# Antibody Fv replacements against a YppE family protein

The target is a YppE family protein from Bacillaceae.

Target sequence: MTHEELNKLIELTKQLREFNDASRKQYTTYTIKEGFTADFYTDVKPFADRVFMTANPWKELAEQWVKEYRPKYVYTMQLSNAYDQLLETSVAAFQKDTKSKRFIDTIKSIDYLLDTVLIQIKQHNK

Starting Fv, numbered sequentially along each chain: VH: EVKLEESGGGLVQPGGSMKLSCAASGFNFTYFYFDWVRQSPEKGLEWVAEIWPKSVNPAIHYAESVKGRFTVSRDDSKSSVYLQMNSLRAEDTGIYYCSGPASLYWGQGTLVTVSA VL: QVVLTQSPGIMSASPGEKVTITCSASSSLNYIYWFQQKPGTSPKLWIYSTSNLVSGVPARFRGSGSGTSYSLTISRMEAEDAATYYCQQQNTPPYTFGGGTKLEIK

Modelled complex:
């Protein structure tokens, strides 16, 4: 991977971390409150699209990074799972019928994976 | 690599029925939403329908011009999206595209001609 | 439904020339999408959420605007940019497209 590609991977990973925090904040601060409603087309869909458009190139670069550098504690299956979870949670964050424990556990799992990627890139210093 | 391929188009008489298919590959289908979009020289690009994963509420949306006549569905086990078109009219003629999330992925389209 | 009016309908530009394509909406929108389409191919997403370039789209492209007025700008026209460009709103069903702007190279 080039320096530019590694820097892009870092940037995208940080953006996904911010989106994951936004999903958690949306759910815990607004969605679970009685009387909350979201406009699907102006609130939910545009957020989900931005998560998708960031996660897509992230997964490609992250998989390339794992194959080339073989970092500890990060495997391609975990990247695929986090990708799927990011897509799911970006919508679930706005839905009142979302199960709280499952949602929060998923958010934590995503955070752990993204933080591990950032740590491993820093430790390999290539 | 993500790939979408439409099929099932052809010639049909007004009042007839036709079912389009969109086969998807190269990704985990169950977390994606999909759109049907059609294109004709007279009307240009026209959105038809959208289907989200069944966990999303509401999962399905239609253009007003096709409500009650068209039904979008998905089969996650076959990684496929379908568009059942009933009571077809001349104005439904066009190339029908399947597109993926955020309108990023598009198939090559399948031609539907509604003519007596 | 929200009507999108693109201007111009057809235009030509020389290599290196700045190009601006506009999309006007009949009611206020929060965001729009832009598509590029070349003859015999399906539309390609070019710009999403008003101003975000799809990965692989050249940096000479820019999307901007708000409310009822949006634009796609090419800072320096290149031959490969010759195509038809469509705007689309996804703020309220039906998701409506503009009529397109055919951009030709001189």
């Amino acid at each position: 991977m080039t320096h530019e590609e590694l820097n892009k991977l870092i940037e995208l990973t940080k953006q996904l971390r911010e989106f994951n925090d936004a999903s958690r904040k949306q759910y815990t601060t607004y969605t679970i409150k009685e009387g909350f409603t979201a406009d699907f087309y102006t609130d939910v869909k545009p957020f989900a699209d931005r998560v998708f458009m960031t996660a897509n190139p992230w997964k490609e670069l992250a998989e390339q990074w794992v194959k080339e550098y073989r970092p500890k504690y990060v495997y391609t299956m975990q990247l695929s799972n986090a990708y799927d979870q990011l897509l799911e949670t970006s919508v679930a964050a706005f839905q009142k019928d979302t199960k709280s424990k499952r949602f929060i556990d998923t958010i934590k799992s995503i955070d752990y994976l993204l933080d591990t990627v950032l740590i491993q890139i820093k430790q390999h210093n290539k | 690599e993500v790939k979408l391929e439409e099929s099932g188009g052809g010639l049909v008489q007004p009042g007839g029925s036709m079912k389009l298919s969109c086969a998807a590959s190269g990704f985990n289908f169950t977390y994606f939403y999909f759109d049907w979009v059609r294109q004709s020289p007279e009307k240009g690009l026209e959105w038809v329908a959208e289907i989200w994963p069944k966990s999303v509420n509401p999962a399905i949306h239609y253009a007003e011009s096709v409500k009650g006549r068209f039904t979008v569905s998905r089969d996650d086990s076959k990684s496929s999206v379908y568009l059942q078109m009933n009571s077809l009219r001349a104005e439904d003629t066009g190339i029908y595209y399947c597109s993926g999330p955020a309108s990023l992925y598009w198939g090559q389209g399948t031609l539907v001609t509604v003519s007596a | 439904q929200v009507v999108l009016t693109q201007s111009p309908g057809i235009m030509s530009a020389s290599p290196g020339e700045k190009v601006t394509i506009t999309c006007s909406a009949s009611s206020s929108l929060n965001y729009i999408y832009w598509f590029q389409q070349k003859p015999g191919t399906s539309p390609k997403l070019w710009i999403y959420s008003t101003s975000n370039l799809v990965s692989g789209v050249p940096a000479r492209f820019r999307g901007s605007g708000s409310g009822t007025s949006y634009s796609l700008t090419i800072s320096r026209m290149e031959a490969e940019d010759a195509a038809t460009y469509y705007c689309q709103q996804q703020n309220t069903p039906p998701y409506t497209f503009g009529g397109g702007t055919k951009l030709e190279i001189k």

The structures here are modeled, so every effect on binding is a prediction rather than a measurement.

## Heavy E50W + W52E + P101W + light Q90W

Predicted affinity is far lower. In CDR-H2, heavy Trp50 packs against target Phe40, Tyr41 and Lys45, while heavy Glu52 keeps only Phe40. Heavy Trp101 adds contacts from CDR-H3, but light Trp90 in CDR-L3 loses glutamine's hydrogen bond to target Lys45. Contacts with target Asp84 also disappear, suggesting that the bulky rings shift the Fv.

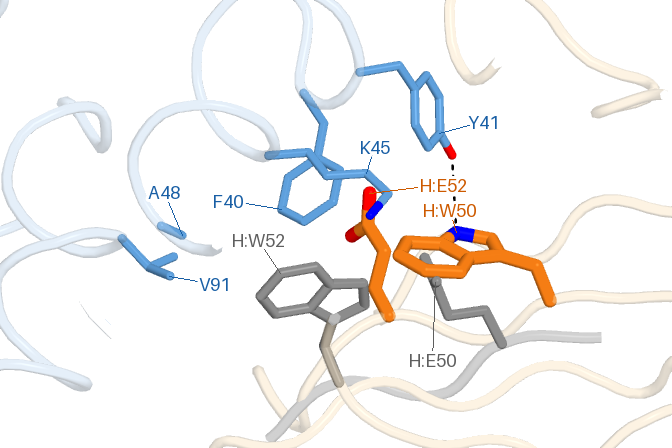
Heavy W52E + E50W near target Phe40, Tyr41 and Lys45, with old side chains gray, new ones orange and target residues blue. Throughout, dashed lines are the polar contacts of just the one model drawn; the text counts only contacts that most of the models share.

## Heavy L104T + light S49T

Predicted binding is essentially unchanged, and the parent stays. Heavy Leu104 in CDR-H3 touches target Phe52 and Met53, whereas the shorter threonine reaches only Met53. Light position 49 in CDR-L2 remains peripheral.

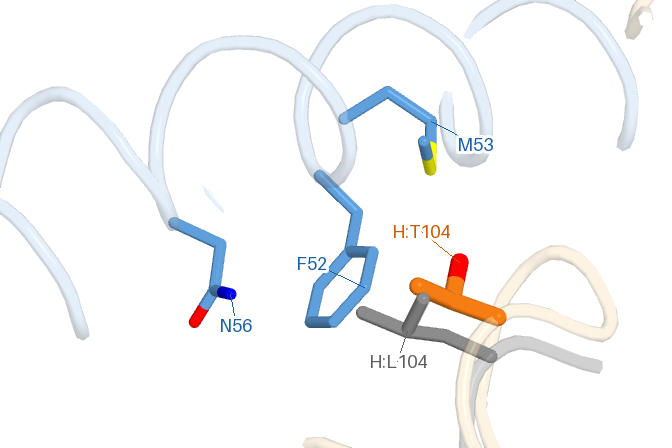
Heavy L104T beside target Phe52, Met53 and Asn56.

## Heavy E50R + light Q90R

This variant is far inferior by the score. Its placement is too uncertain to read contacts from. Both original residues lie near target Lys45, so repulsion between that lysine and the arginines is plausible.

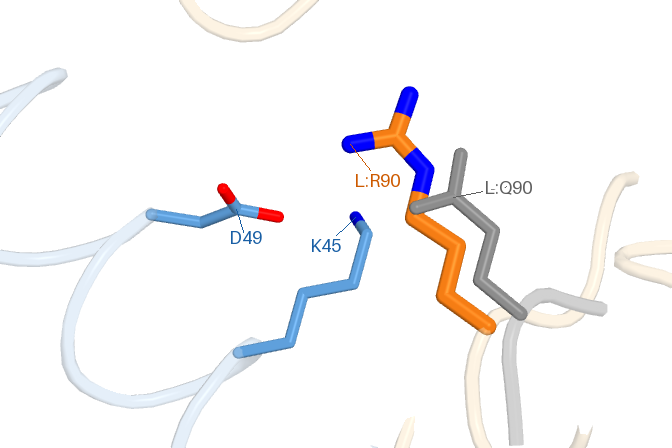
Light Q90R overlaid on the parent's pose, near target Lys45 and Asp49.

## Heavy P101Y + L104V

These CDR-H3 replacements are predicted to be very harmful. Heavy Tyr101 meets target Phe52 as proline does, but heavy Val104 and Tyr105 both lose that ring. The larger residue may disturb the loop's fit, though its effect is not isolated.

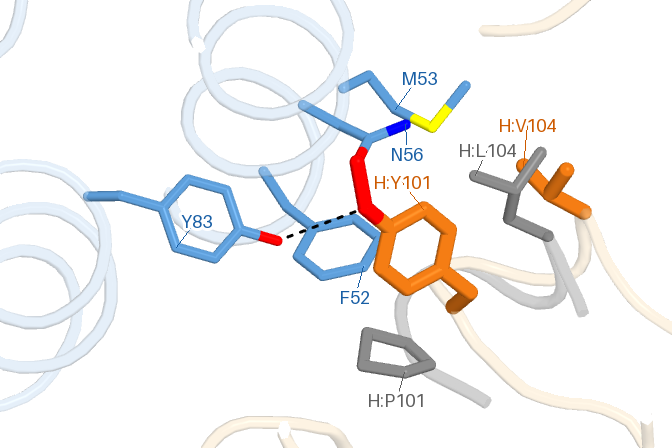
Heavy L104V + P101Y around target Phe52 and Met53.

## Heavy Y33I + light N91T

Predicted binding is reduced. Heavy Tyr33 in CDR-H1 hydrogen-bonds to target Lys45 and Asp49; isoleucine has no hydroxyl and rests against target Phe40 instead. Light position 91 in CDR-L3 stays marginal. Packing against target Asp84 also goes, so the cost may reflect a wider rearrangement.

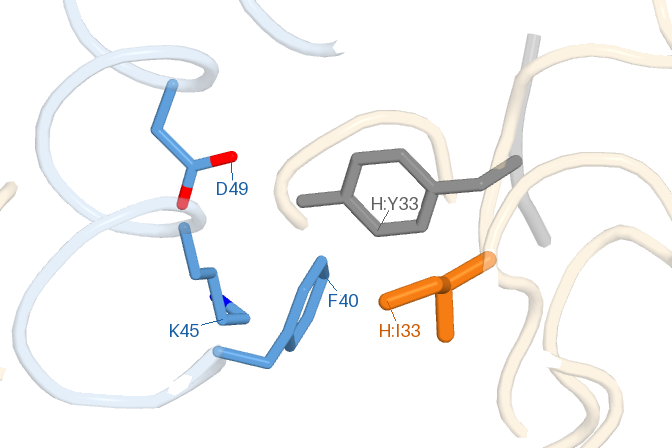
Heavy Y33I with target Phe40, Lys45 and Asp49.

## Heavy W52F + light N91Q

The pair is inferior to the parent by the score. Heavy Phe52 keeps target Phe40 but trades Lys45 for Tyr41, while light Gln91 remains at the fringe. Light Tyr95 also leaves target Lys45, so poorer packing around that lysine may contribute.

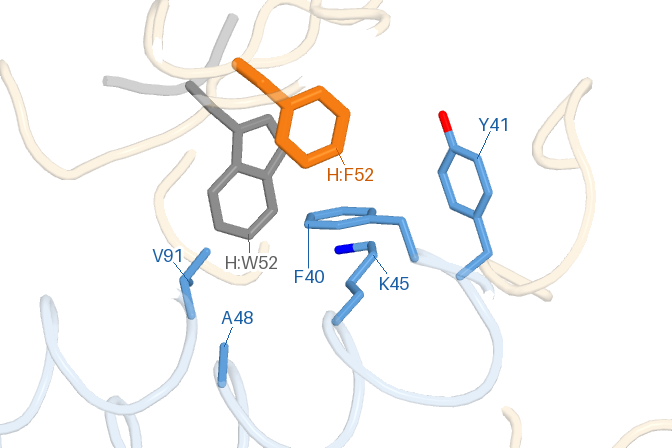
Heavy W52F among target Phe40, Tyr41 and Lys45.

## Light Y33E + N91S

Predicted affinity is higher, and this variant becomes the parent. Light Glu33 in CDR-L1 gives up tyrosine's hydrogen bond to target Asp49, and light Ser91 only grazes target Tyr41 and Thr42, as asparagine does. Other light-chain contacts with target Tyr41 and Met53 vanish. The contacts do not explain the gain.

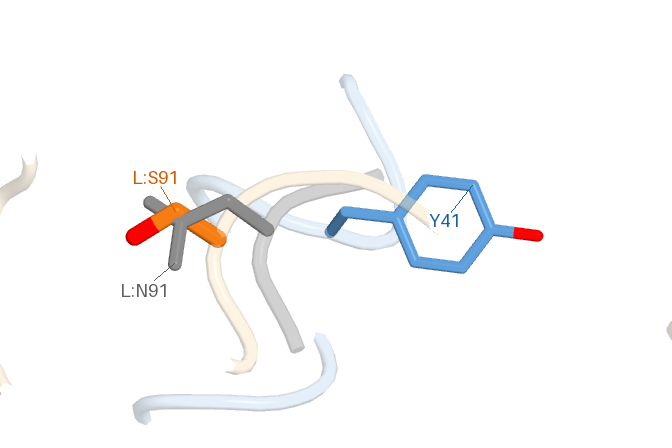
Light N91S next to target Tyr41.

## Heavy F32W + Y33D + N57D + light S91A

Predicted binding is sharply reduced, and no reliable pose emerges. In the parent, heavy Phe32 in CDR-H1 fits against target Phe52, Tyr83 and Leu87, where tryptophan may be too large. Heavy Asp33 could also repel target Asp49. Heavy Asn57 and light Ser91 have little contact to lose.

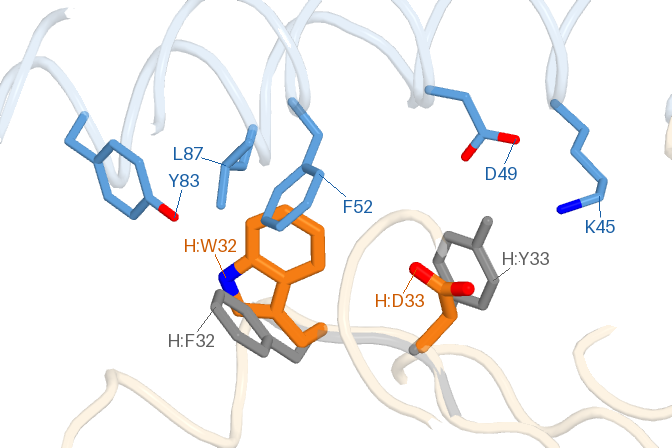
Heavy F32W + Y33D overlaid on the parent's pose, with target Asp49, Phe52, Tyr83 and Leu87.

## Heavy W52R + light P93A

Here predicted affinity is much lower. The parent's heavy Trp52 spans target Phe40, Lys45, Ala48 and Val91, while arginine reaches Phe40 and Tyr41. Light Ala93 in CDR-L3 loses proline's packing against target Tyr41, and heavy His61 lets go of that ring too. Either replacement could be responsible.

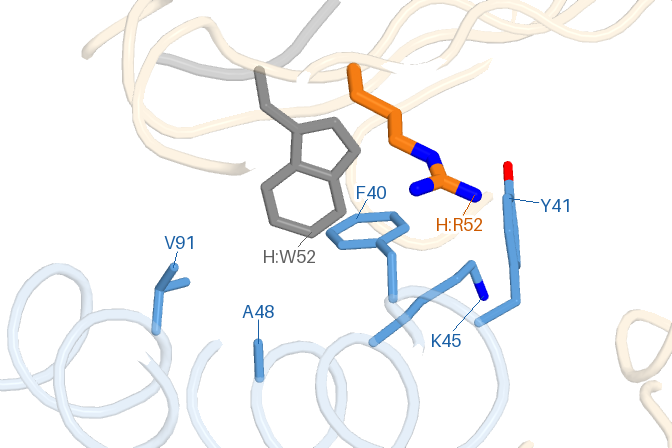
Heavy W52R facing target Phe40, Tyr41 and Lys45.

## Heavy Y31V + Y33A

Trimming these CDR-H1 tyrosines is predicted to be roughly harmless, but is not carried forward. Heavy Val31 retains target Leu87 and Glu88 while losing Asp84. Heavy Ala33 forfeits the hydrogen bonds to target Lys45 and Asp49, which therefore seem dispensable in this parent.

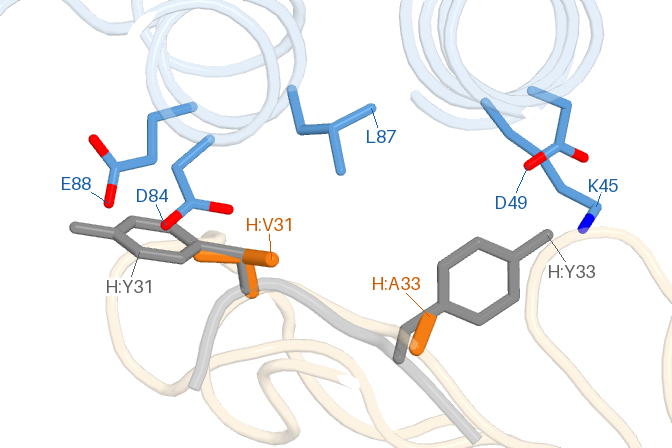
Heavy Y31V + Y33A with target Lys45, Asp49, Asp84, Leu87 and Glu88.

## Heavy N28E + Y31K + E50D + W52L

By the score, this combination is far inferior. Heavy Lys31 forms a salt bridge with target Glu88, but nearby heavy Glu28 swaps a hydrogen bond to target Asp84 for a close approach of like charges. Heavy Asp50 hydrogen-bonds to target Tyr41, and heavy Leu52 covers less than tryptophan. Repulsion and lost packing may outweigh the new polar contacts.

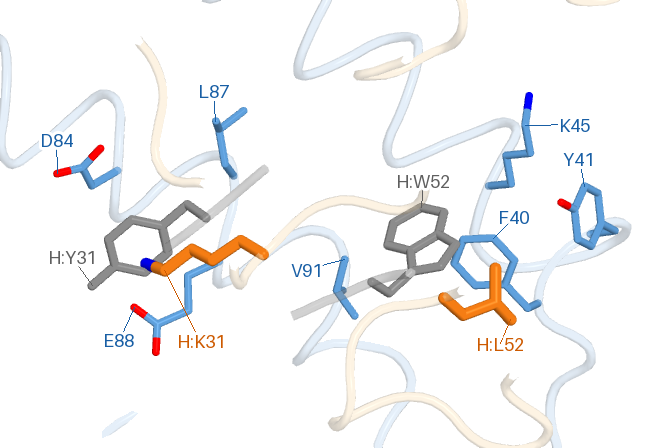
Heavy W52L + Y31K near target Phe40, Tyr41, Asp84 and Glu88.

## Heavy T30S + Y31R + P101A + light S91N

The set is predicted to be strongly harmful. Heavy Arg31 pairs with target Asp84 but abandons Leu87 and Glu88, while the other replaced positions keep similar contacts. Hydrogen bonds from heavy Asn28 to target Asp84 and heavy Tyr105 to target Asn56 disappear. The new salt bridge apparently cannot compensate.

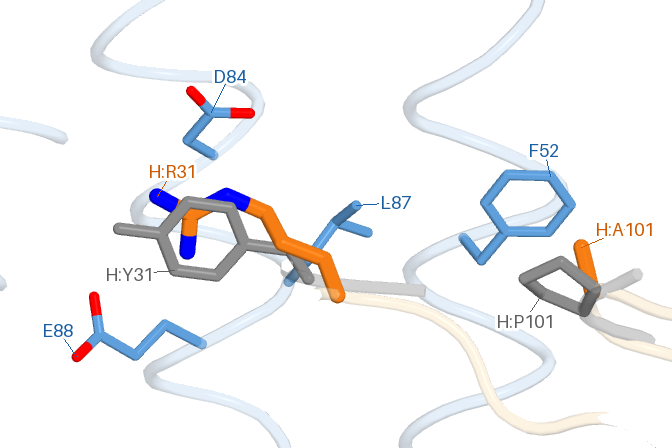
Heavy Y31R + P101A with target Phe52, Asp84, Leu87 and Glu88.

## Heavy A102R + L104H + light Y48V + P93V

Predicted binding is greatly reduced. Each replaced residue keeps its partners, and only light Tyr95 loses target Tyr41, so the contacts explain little. Heavy Arg102 and His104 in CDR-H3 may be too bulky or polar for the hydrophobic target Phe52 and Met53.

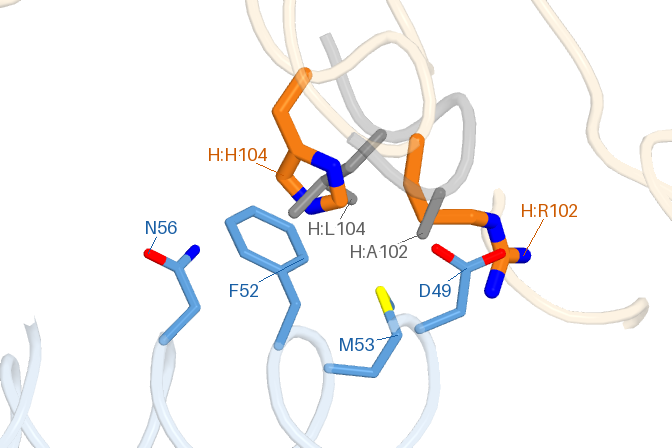
Heavy A102R + L104H against target Asp49, Phe52 and Met53.

## Heavy W52R + P101A + light E33Y + Y95L

This variant is superior by the score and becomes the parent. Heavy Arg52 touches only target Phe40, and heavy Ala101 keeps target Phe52. Restored light Tyr33 again hydrogen-bonds to target Asp49, while light Leu95 in CDR-L3 holds target Tyr41 but releases Lys45.

Heavy Glu50 now forms a salt bridge with target Lys45, perhaps because removing the neighboring aromatic rings lets the charges meet. Heavy W52R and P101A each appear in much poorer variants above, so context seems to matter, and no single replacement earns the credit.

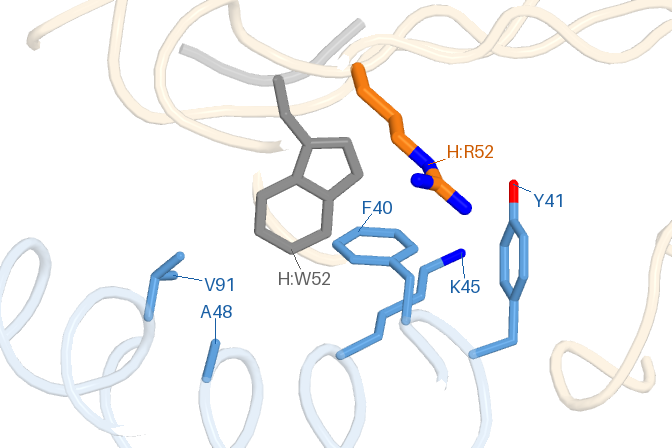
Heavy W52R beside target Phe40, Tyr41 and Lys45.

## Heavy S55I + light Y48E

Predicted affinity is lower. Heavy Ile55 in CDR-H2 preserves the backbone hydrogen bond to target Gln95. In the framework, light Glu48 still touches target Arg50 and Met53 but gains no salt bridge. The cost may be indirect: heavy Glu50 loses its bridge to target Lys45, and heavy Ala102 loses target Met53.

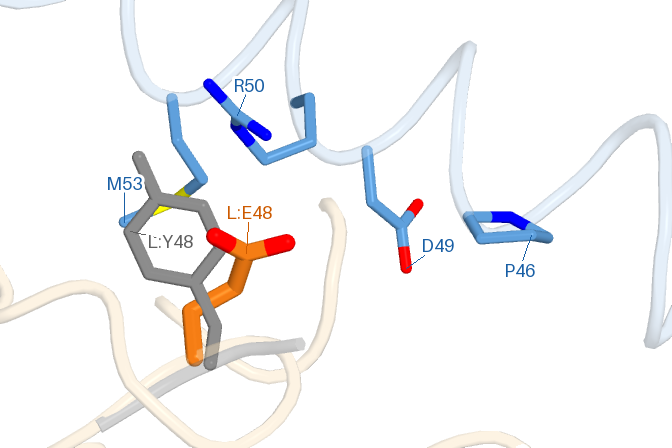
Light Y48E near target Arg50 and Met53.

## The resulting design

The best design carries heavy W52R + P101A + light N91S + Y95L. It is far superior to the start by the score, with a confidently modeled interface.

Final sequence: VH: EVKLEESGGGLVQPGGSMKLSCAASGFNFTYFYFDWVRQSPEKGLEWVAEIRPKSVNPAIHYAESVKGRFTVSRDDSKSSVYLQMNSLRAEDTGIYYCSGAASLYWGQGTLVTVSA VL: QVVLTQSPGIMSASPGEKVTITCSASSSLNYIYWFQQKPGTSPKLWIYSTSNLVSGVPARFRGSGSGTSYSLTISRMEAEDAATYYCQQQSTPPLTFGGGTKLEIK

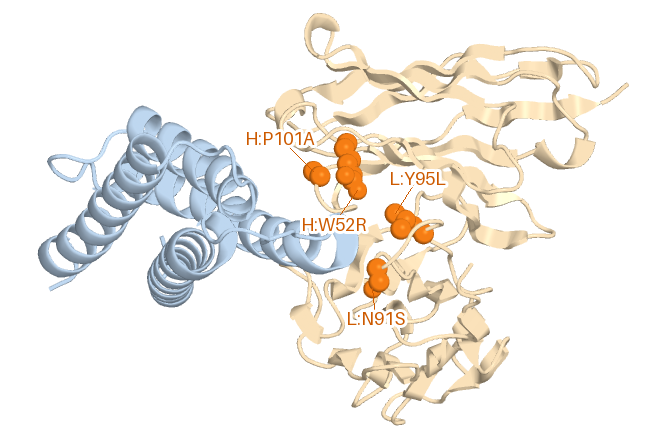
The final complex, with the target pale blue, the binder pale orange and side chains that differ from the start as orange spheres.

## What this target wants

The predictions favor nonpolar cover for target Phe52 and Met53: small residues at heavy 101 and 102, surrounded by heavy Phe32, Leu104 and Tyr105 and light Tyr48. Target Phe40 takes packing from heavy Arg52 and Val56, and target Tyr41 from heavy His61 and light Pro93 and Leu95.

Between these patches, the favored design meets target Lys45 with acidic heavy Glu50 and neutral, polar light Gln90. Tyrosines at heavy and light 33 hydrogen-bond to target Asp49, though neither appears essential.

The predictions argue against combinations that put arginines at heavy 50 and light 90, enlarge heavy 101 or 102, or bring an acid beside target Asp84. They also favor judging any new salt bridge together with the packing it displaces.